The target is an FAD/FMN-containing dehydrogenase from an unclassified Sulfurovum, and the sequence shown may be just one domain of it. Its binding site is a short loop running into a largely nonpolar helical stretch, with a lysine from another helix alongside.

Target sequence: MKTLWLSLLLTLTFAWGGYSVGQTFDIATLSDQNNQKVSLAKAQKIMVAFDKASYYDMDQFLATKPNFLQTHTIAFINDISAVPSAIVKLFIQPAMKKKSYPILLLKDSEASKKLDYREGKITIYSLKRGKVVKIEYIDSQKIGDYFK

Starting design, a 94-residue minibinder: SRAEEYEKRFEKLEELAEELKEEWEEALQSGDSERREEIKEEWEEVVGEVDELLEEILDELDEDEVDEDEEGELAAIMFRLAALYFVYEDFMSQ

Folding the sequences together gives this model.
């Protein structure tokens, strides 16, 4: 009986959260690092960094490629919902203000829990008319390989 | 003083963070992943208290009544709180 319950618990945990192909992507707008509201309605890809290392790798990739996000119609989300709001306000967001591309800040932990997280990976949602058509996970150190 | 009160709260948080770090090292060496998850939950509570204390100090600094010496003391505590967060968060991410 305990073994059956443990299997059910693991199965239920695996079944909760994340998107399925064909599902509408629920986040319609986010604010960027300059507090400007940005719509995700026209994004063809949404790339999510969930930790500091993945954000840093994406930032380094974009630093030498002007207009890359615009050219590929990519919305870049930095999930900072686990970071204390005072730390974001004092240290993280000010460091981002100088960047020439929008970094969409996900601060809401409930919205974060719905995203497809893989430890150490950037999640890429490919969208058609706001619906998820593909979900991919890439090593943040291999972002360039993905776009080759 | 307010700065002394904030300093004592910082010291409590620093002590808690160090205790969690030691427990994390033991759980990591023993391969106890369930214990590591419990420690992460306790760390999240400490992080919430760091956030609250930072916000309280920020509100204090917005007051016109804070003199230059006290302003420096409050800023130092905020920097140490931020350092506490970054150091121990990085540690528990490994």
């Amino acid at each position: 009986m305990k073994t059956l319950w443990l299997s059910l618990l693991l199965t239920l945990t695996f079944a909760w959260g994340g998107y399925s192909v064909g599902q509408t992507f629920d986040i319609a707008t986010l604010s960027d690092q300059n507090n400007q509201k940005v719509s995700l309605a026209k994004a063809q890809k949404i790339m999510v960094a969930f930790d500091k290392a993945s954000y840093y790798d994406m930032d380094q990739f974009l630093a030498t490629k002007p207009n890359f996000l615009q050219t590929h119609t990519i919305a870049f989300i930095n999930d900072i919902s686990a970071v204390p709001s005072a730390i974001v306000k004092l240290f993280i967001q000010p460091a981002m203000k100088k960047k020439s591309y929008p970094i969409l800040l996900l601060k809401d932990s409930e919205a974060s829990k719905k995203l497809d997280y893989r430890e150490g990976k950037i999640t890429i949602y490919s969208l058609k008319r706001g619906k998820v058509v593909k979900i991919e996970y890439i090593d943040s150190q291999k972002i360039g390989d993905y776009f080759k | 003083s307010r700065a002394e009160e904030y300093e004592k709260r910082f010291e409590k948080l620093e002590e808690l963070a160090e205790e969690l770090k030691e427990e994390w090292e033991e759980a990591l060496q023993s391969g106890d992943s369930e214990r590591r998850e419990e420690i992460k939950e306790e760390w999240e509570e400490v992080v919430g208290e760091v956030d609250e204390l930072l916000e309280e100090i920020l509100d204090e600094l917005d007051e016109d009544e804070v003199d230059e010496d006290e302003e420096g003391e409050l800023a130092a505590i905020m920097f140490r709180l931020a350092a506490l967060y970054f150091v121990y968060e990085d540690f528990m991410s490994q």

All structures and changes in binding described here are computed, and none has been measured. Target residues are always identified as such, and all others belong to the binder.

The binder meets the site with its second and third helices. On the second, Val47 and Asp51 lie against target Pro84, Leu54 against target Ala86 and Ile87, and Leu58 against target Leu90, while Glu55 forms a salt bridge with target Lys89. On the third, Ala82 touches target Phe91, Tyr85 and Phe86 flank target Ile87, and Asp90 pairs with target Lys52. This is the initial working design, against which candidates are compared until one replaces it.

Candidate 1 combines Val47→Ala and Met78→Leu, and is predicted to weaken binding. Leu78 sits more firmly against target Leu90 than methionine does, but Ala47 hardly reaches target Pro84. Losing valine's two methyl groups against the proline ring may cost more than the leucine gains.

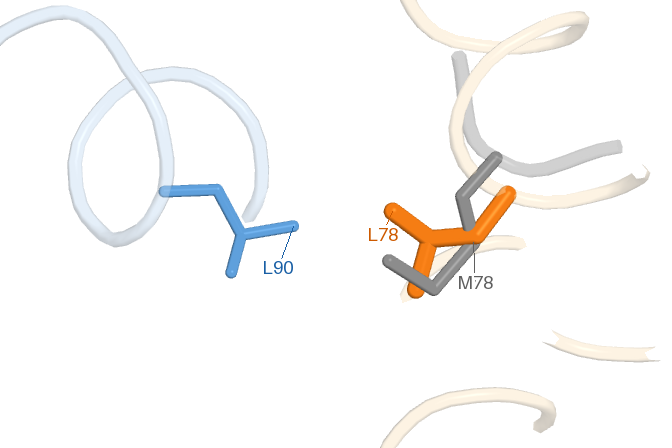
Met78→Leu beside target Leu90, with the old side chain in gray, the new one in orange and the target in blue. Throughout, dashed lines are the polar contacts of just the one model drawn; the discussion ignores those that don't recur across predictions.

Candidate 2, with Glu55→Ala and Tyr85→Trp, is also predicted to weaken binding. Alanine gives up all of glutamate's contacts: a hydrogen bond to target Ser85, packing on target Ala86 and the bridge to target Lys89. Tryptophan covers the same target residues as tyrosine (Val83, Pro84 and Ile87), and although Ala82 gains contact with target Ile87, this apparently does not compensate.

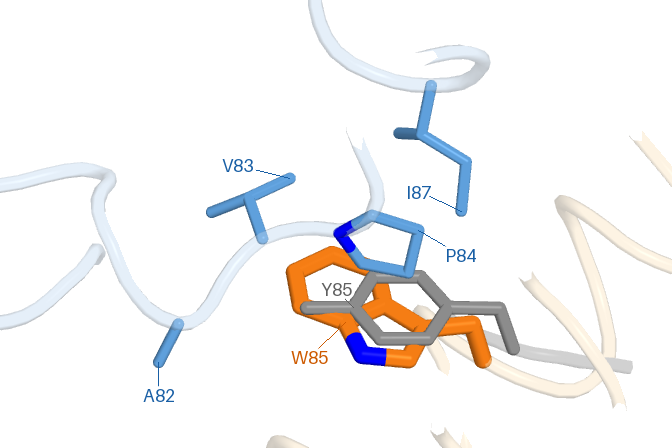
Tyr85→Trp with target Ala82, Val83, Pro84 and Ile87.

Candidate 3 makes the swaps Leu28→Met and Asp51→Asn, which are predicted to strengthen binding. Residue 28, on the first helix, makes no lasting target contact in either form. Like aspartate, Asn51 rests on target Pro84 and hydrogen-bonds to the backbone of target Ser85 and Ala86. Bonds from residues 51 and 55 to the target's Ser85 side chain drop out in this model, while Phe86 gains contact with target Ile92. A neutral amide may be cheaper to bury here than a charged carboxylate. Both swaps enter the working design.

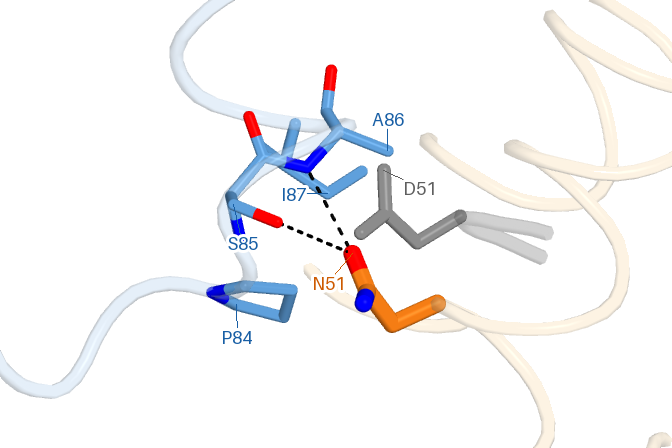
Asp51→Asn with target Pro84, Ser85, Ala86 and Ile87.

In candidate 4, Glu55→Leu and Met78→Ile are predicted to strengthen binding further, and both are kept. Leu55 gives up the bridge to target Lys89 but, unlike the earlier alanine, still packs on target Ala86. Ile78 only grazes target Leu90, much as methionine does. An exposed salt bridge often contributes little, so nonpolar cover may be a good exchange, though the two swaps cannot be credited separately.

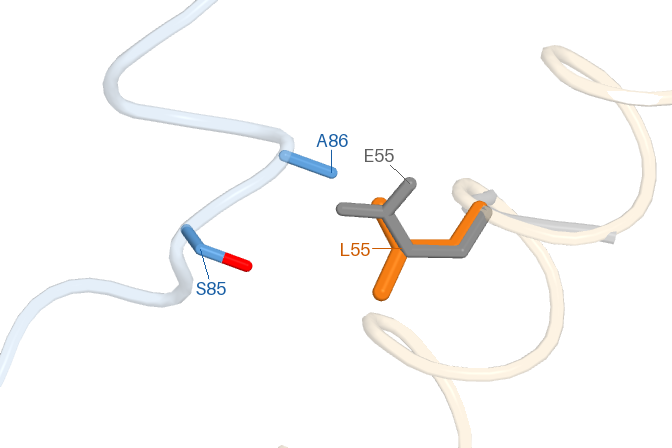
Glu55→Leu near target Ser85 and Ala86, with the old binder laid onto the new pose.

Candidate 5 introduces Asn51→Trp, Leu58→Tyr and Ala82→Phe, and predicted binding weakens sharply. No reliable bound arrangement emerges, so new contacts cannot be read. The original residues meet target Pro84, Leu90 and Phe91, respectively. Three added aromatic side chains probably crowd the interface, and tryptophan is unlikely to reproduce asparagine's backbone hydrogen bonds.

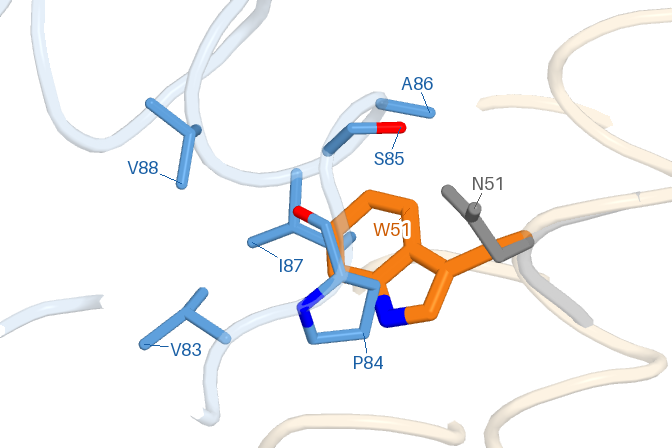
Asn51→Trp, laid onto the earlier design's pose, with target Val83 through Val88.

For candidate 6, Glu42→Arg and Phe79→Asn leave predicted binding about the same. Residue 42 stays clear of the target with either charge. Phe79 lies against target Phe91, whereas asparagine only brushes it, which suggests that this aromatic contact is dispensable. The working design stays as it is.

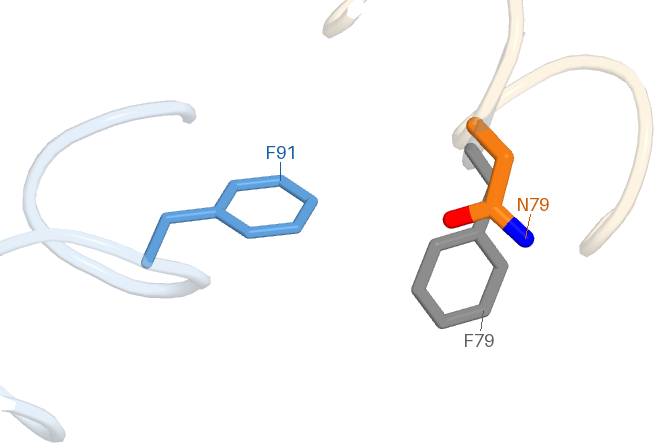
Phe79→Asn beside target Phe91.

Candidate 7 pairs Tyr85→Arg with Asp90→Glu and is predicted to weaken binding greatly, leaving no dependable model of the complex. Arginine puts a charge where a flat ring has covered target Pro84 and Ile87. Glutamate keeps aspartate's charge, but its extra methylene could misalign the bridge to target Lys52. Either swap might be responsible.

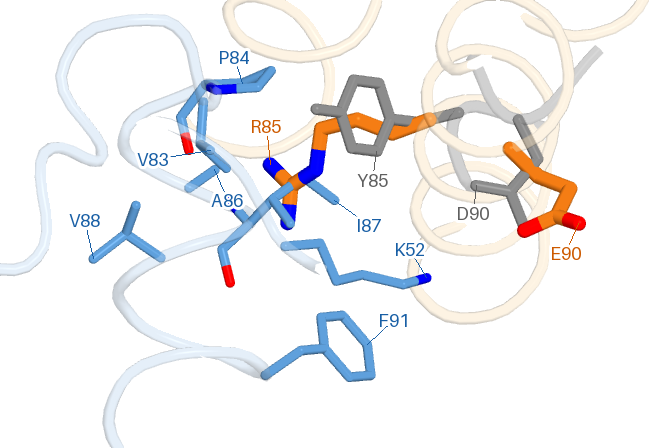
Tyr85→Arg and Asp90→Glu, laid onto the earlier design's pose, with target residues including Lys52, Pro84 and Ile87.

With Leu55→His, Ala82→Tyr and Gln94→Glu, candidate 8 is likewise predicted to weaken binding by a large margin, and its placement is uncertain. Gln94, at the end of the chain, has no stable contact to lose, while histidine replaces the nonpolar cover on target Ala86. This is the second large loss involving a ring at position 82, hinting that there is little room beside target Phe91.

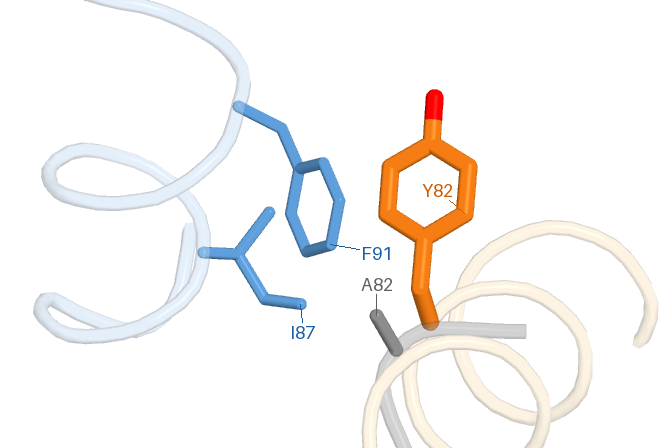
Ala82→Tyr with target Ile87 and Phe91.

Candidate 9 carries Asn51→Thr and Tyr85→Trp. These are predicted to weaken binding severely, again without a trustworthy bound structure. Tryptophan keeps tyrosine's contacts in candidate 2, so suspicion falls more on threonine, whose short, branched side chain may not reach the backbone of target Ser85 and Ala86.

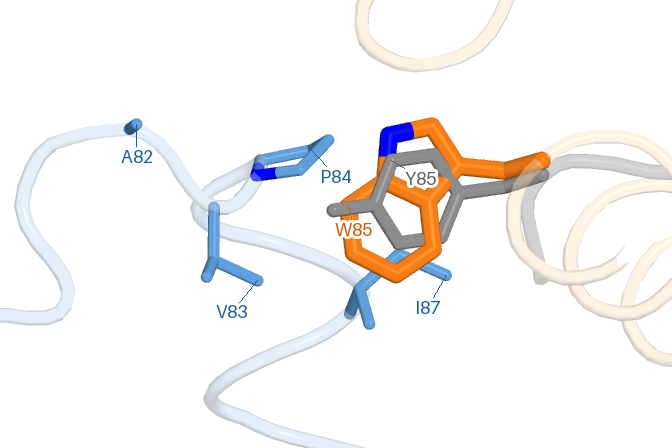
Tyr85→Trp, laid onto the earlier design's pose, with target Ala82, Val83, Pro84 and Ile87.

Candidate 10 brings together Glu4→Asp, Leu58→Met and Ala82→Gly, and is predicted to strengthen binding. Residue 4 is away from the interface. The longer, flexible Met58 keeps leucine's contact with target Leu90 and extends to target Lys89. Gly82 only skims target Ile87 and Phe91, while Leu54 now reaches target Leu90. Removing alanine's methyl group may let the helices settle more snugly. All three swaps join the working design.

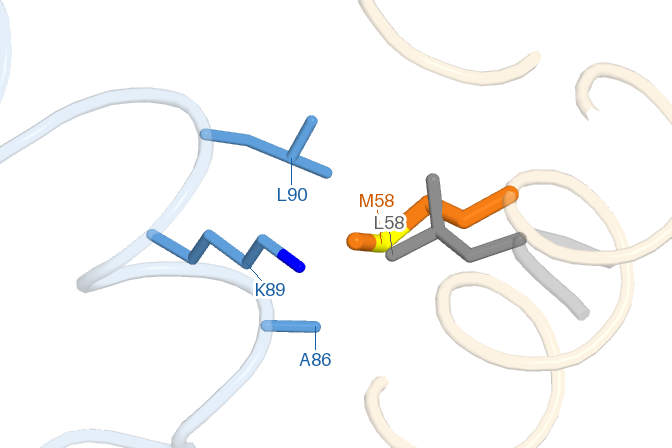
Leu58→Met with target Ala86, Lys89 and Leu90.

In candidate 11, Asn51→Val, Met58→Asp and Asp90→Glu are predicted to weaken binding. Valine still touches target Pro84 but cannot make the backbone hydrogen bonds. Asp58 gains a salt bridge with target Lys89 at the expense of packing on target Leu90, and Glu90 scarcely meets target Lys52. Leu54 and Ile78 gain contact with target Phe91, but Val47, Leu54 and Phe79 each lose a partner. One new ion pair does not appear to repay these losses.

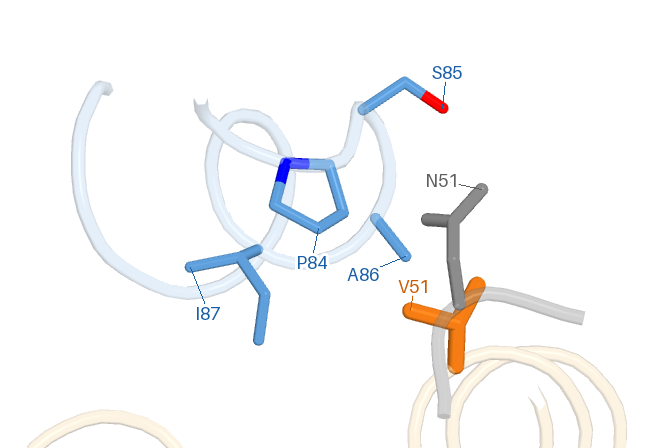
Asn51→Val with target Pro84, Ser85, Ala86 and Ile87.

Asn51→Ala and Ile78→Asp make up candidate 12, which is predicted to weaken binding drastically and finds no convincing fit. Alanine cannot supply the hydrogen bonds at position 51, and aspartate brings a charge near target Leu90 and Phe91, both nonpolar. Each is a plausible cause.

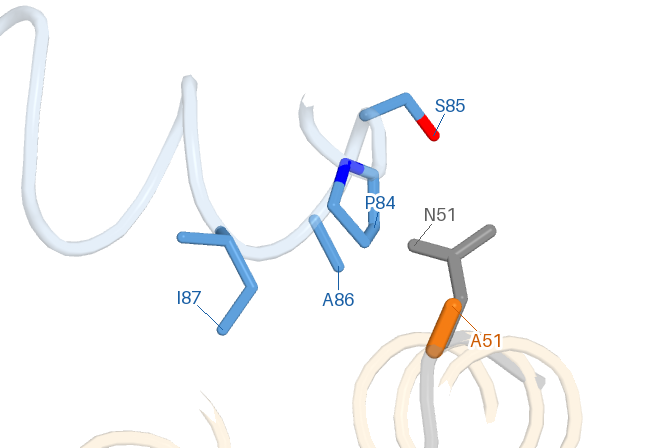
Asn51→Ala, laid onto the earlier design's pose, with target Pro84, Ser85, Ala86 and Ile87.

Candidate 13 has Leu55→Asn, Asp62→Glu and Phe79→Lys, and predicted binding is essentially unchanged. Residue 62 remains out of contact. Asn55 and Lys79 only lightly touch target Ala86 and Phe91, respectively, and Met58 loses target Lys89. These lost contacts do not explain the steady outcome, but they caution against treating Leu55 as essential. The swaps are not kept.

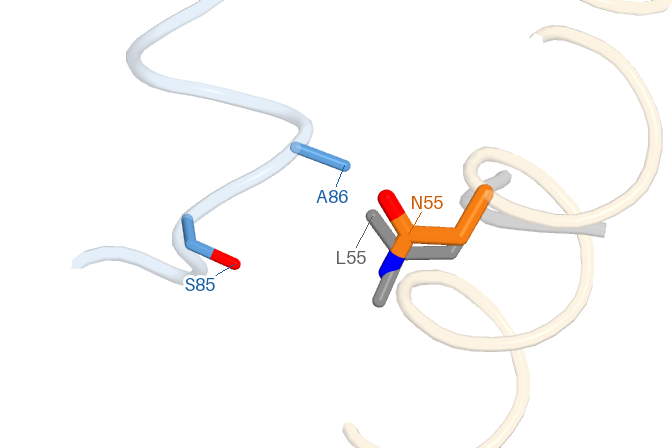
Leu55→Asn near target Ser85 and Ala86.

Candidate 14 combines Asn51→Asp, Met58→Tyr and Phe79→Arg, which are predicted to weaken binding. Asp51 keeps the backbone bonds and adds contacts with target Ser85 and Ala86. Tyr58 meets the same target residues as methionine, Arg79 just reaches target Phe91, and Leu54 gains contact with that ring. The contacts alone do not account for the decline, although a cost for burying aspartate would agree with candidate 3.

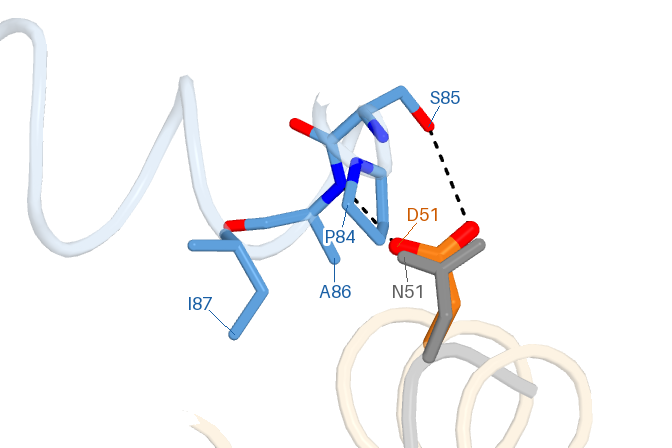
Asn51→Asp with target Pro84, Ser85, Ala86 and Ile87.

In candidate 15, Glu73→Arg and Tyr88→Phe make little difference to predicted binding. Neither position on the third helix engages the target before or after, and a new contact between Ile78 and target Phe91 brings no clear benefit. The working design is retained.

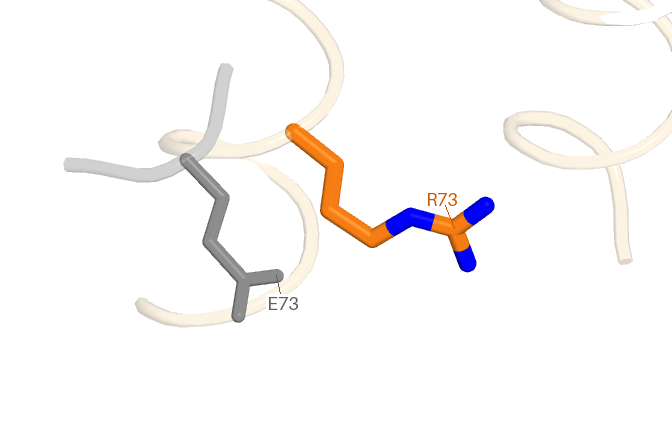
Glu73→Arg, with no target residue close enough to be drawn.

The best design is therefore candidate 10, which carries Glu4→Asp, Leu28→Met, Asp51→Asn, Glu55→Leu, Leu58→Met, Met78→Ile and Ala82→Gly. Its interface is modelled with confidence, and it is predicted to bind far more strongly than the starting design.

Final sequence: SRADEYEKRFEKLEELAEELKEEWEEAMQSGDSERREEIKEEWEEVVGEVNELLLEIMDELDEDEVDEDEEGELAAIIFRLGALYFVYEDFMSQ

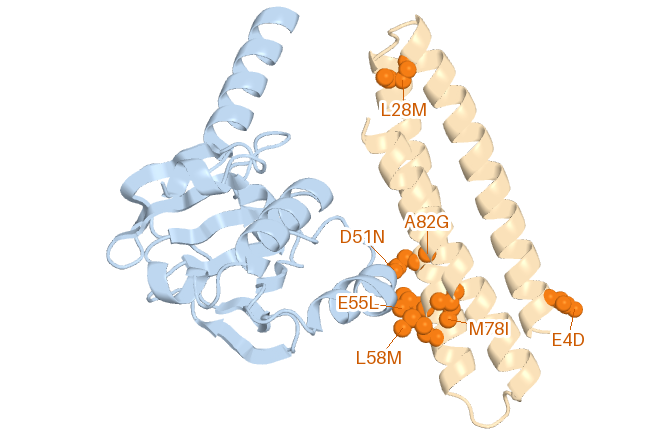
The final complex, with the target in pale blue, the binder in pale orange and side chains that differ from the start as orange spheres.

For this target, the predictions favor a closely fitted nonpolar surface with two polar anchors, although no swap is tested alone. One anchor is Asn51, hydrogen-bonded to the backbone of target Ser85 and Ala86. The other is Asp90, paired with target Lys52. Between and around them, Val47 and Tyr85 cover target Pro84, Leu54 and Phe86 help enclose target Ile87, and the flexible Met58 spans target Lys89 and Leu90. Leucine suits position 55, though asparagine appears tolerable, and position 79 seems permissive. Position 82 does best when very small. The predictions argue against rings at 82, loss of the hydrogen bonds at 51, a longer acid at 90, and charges at 58, 78 or 85, where the binder faces the target's nonpolar side chains.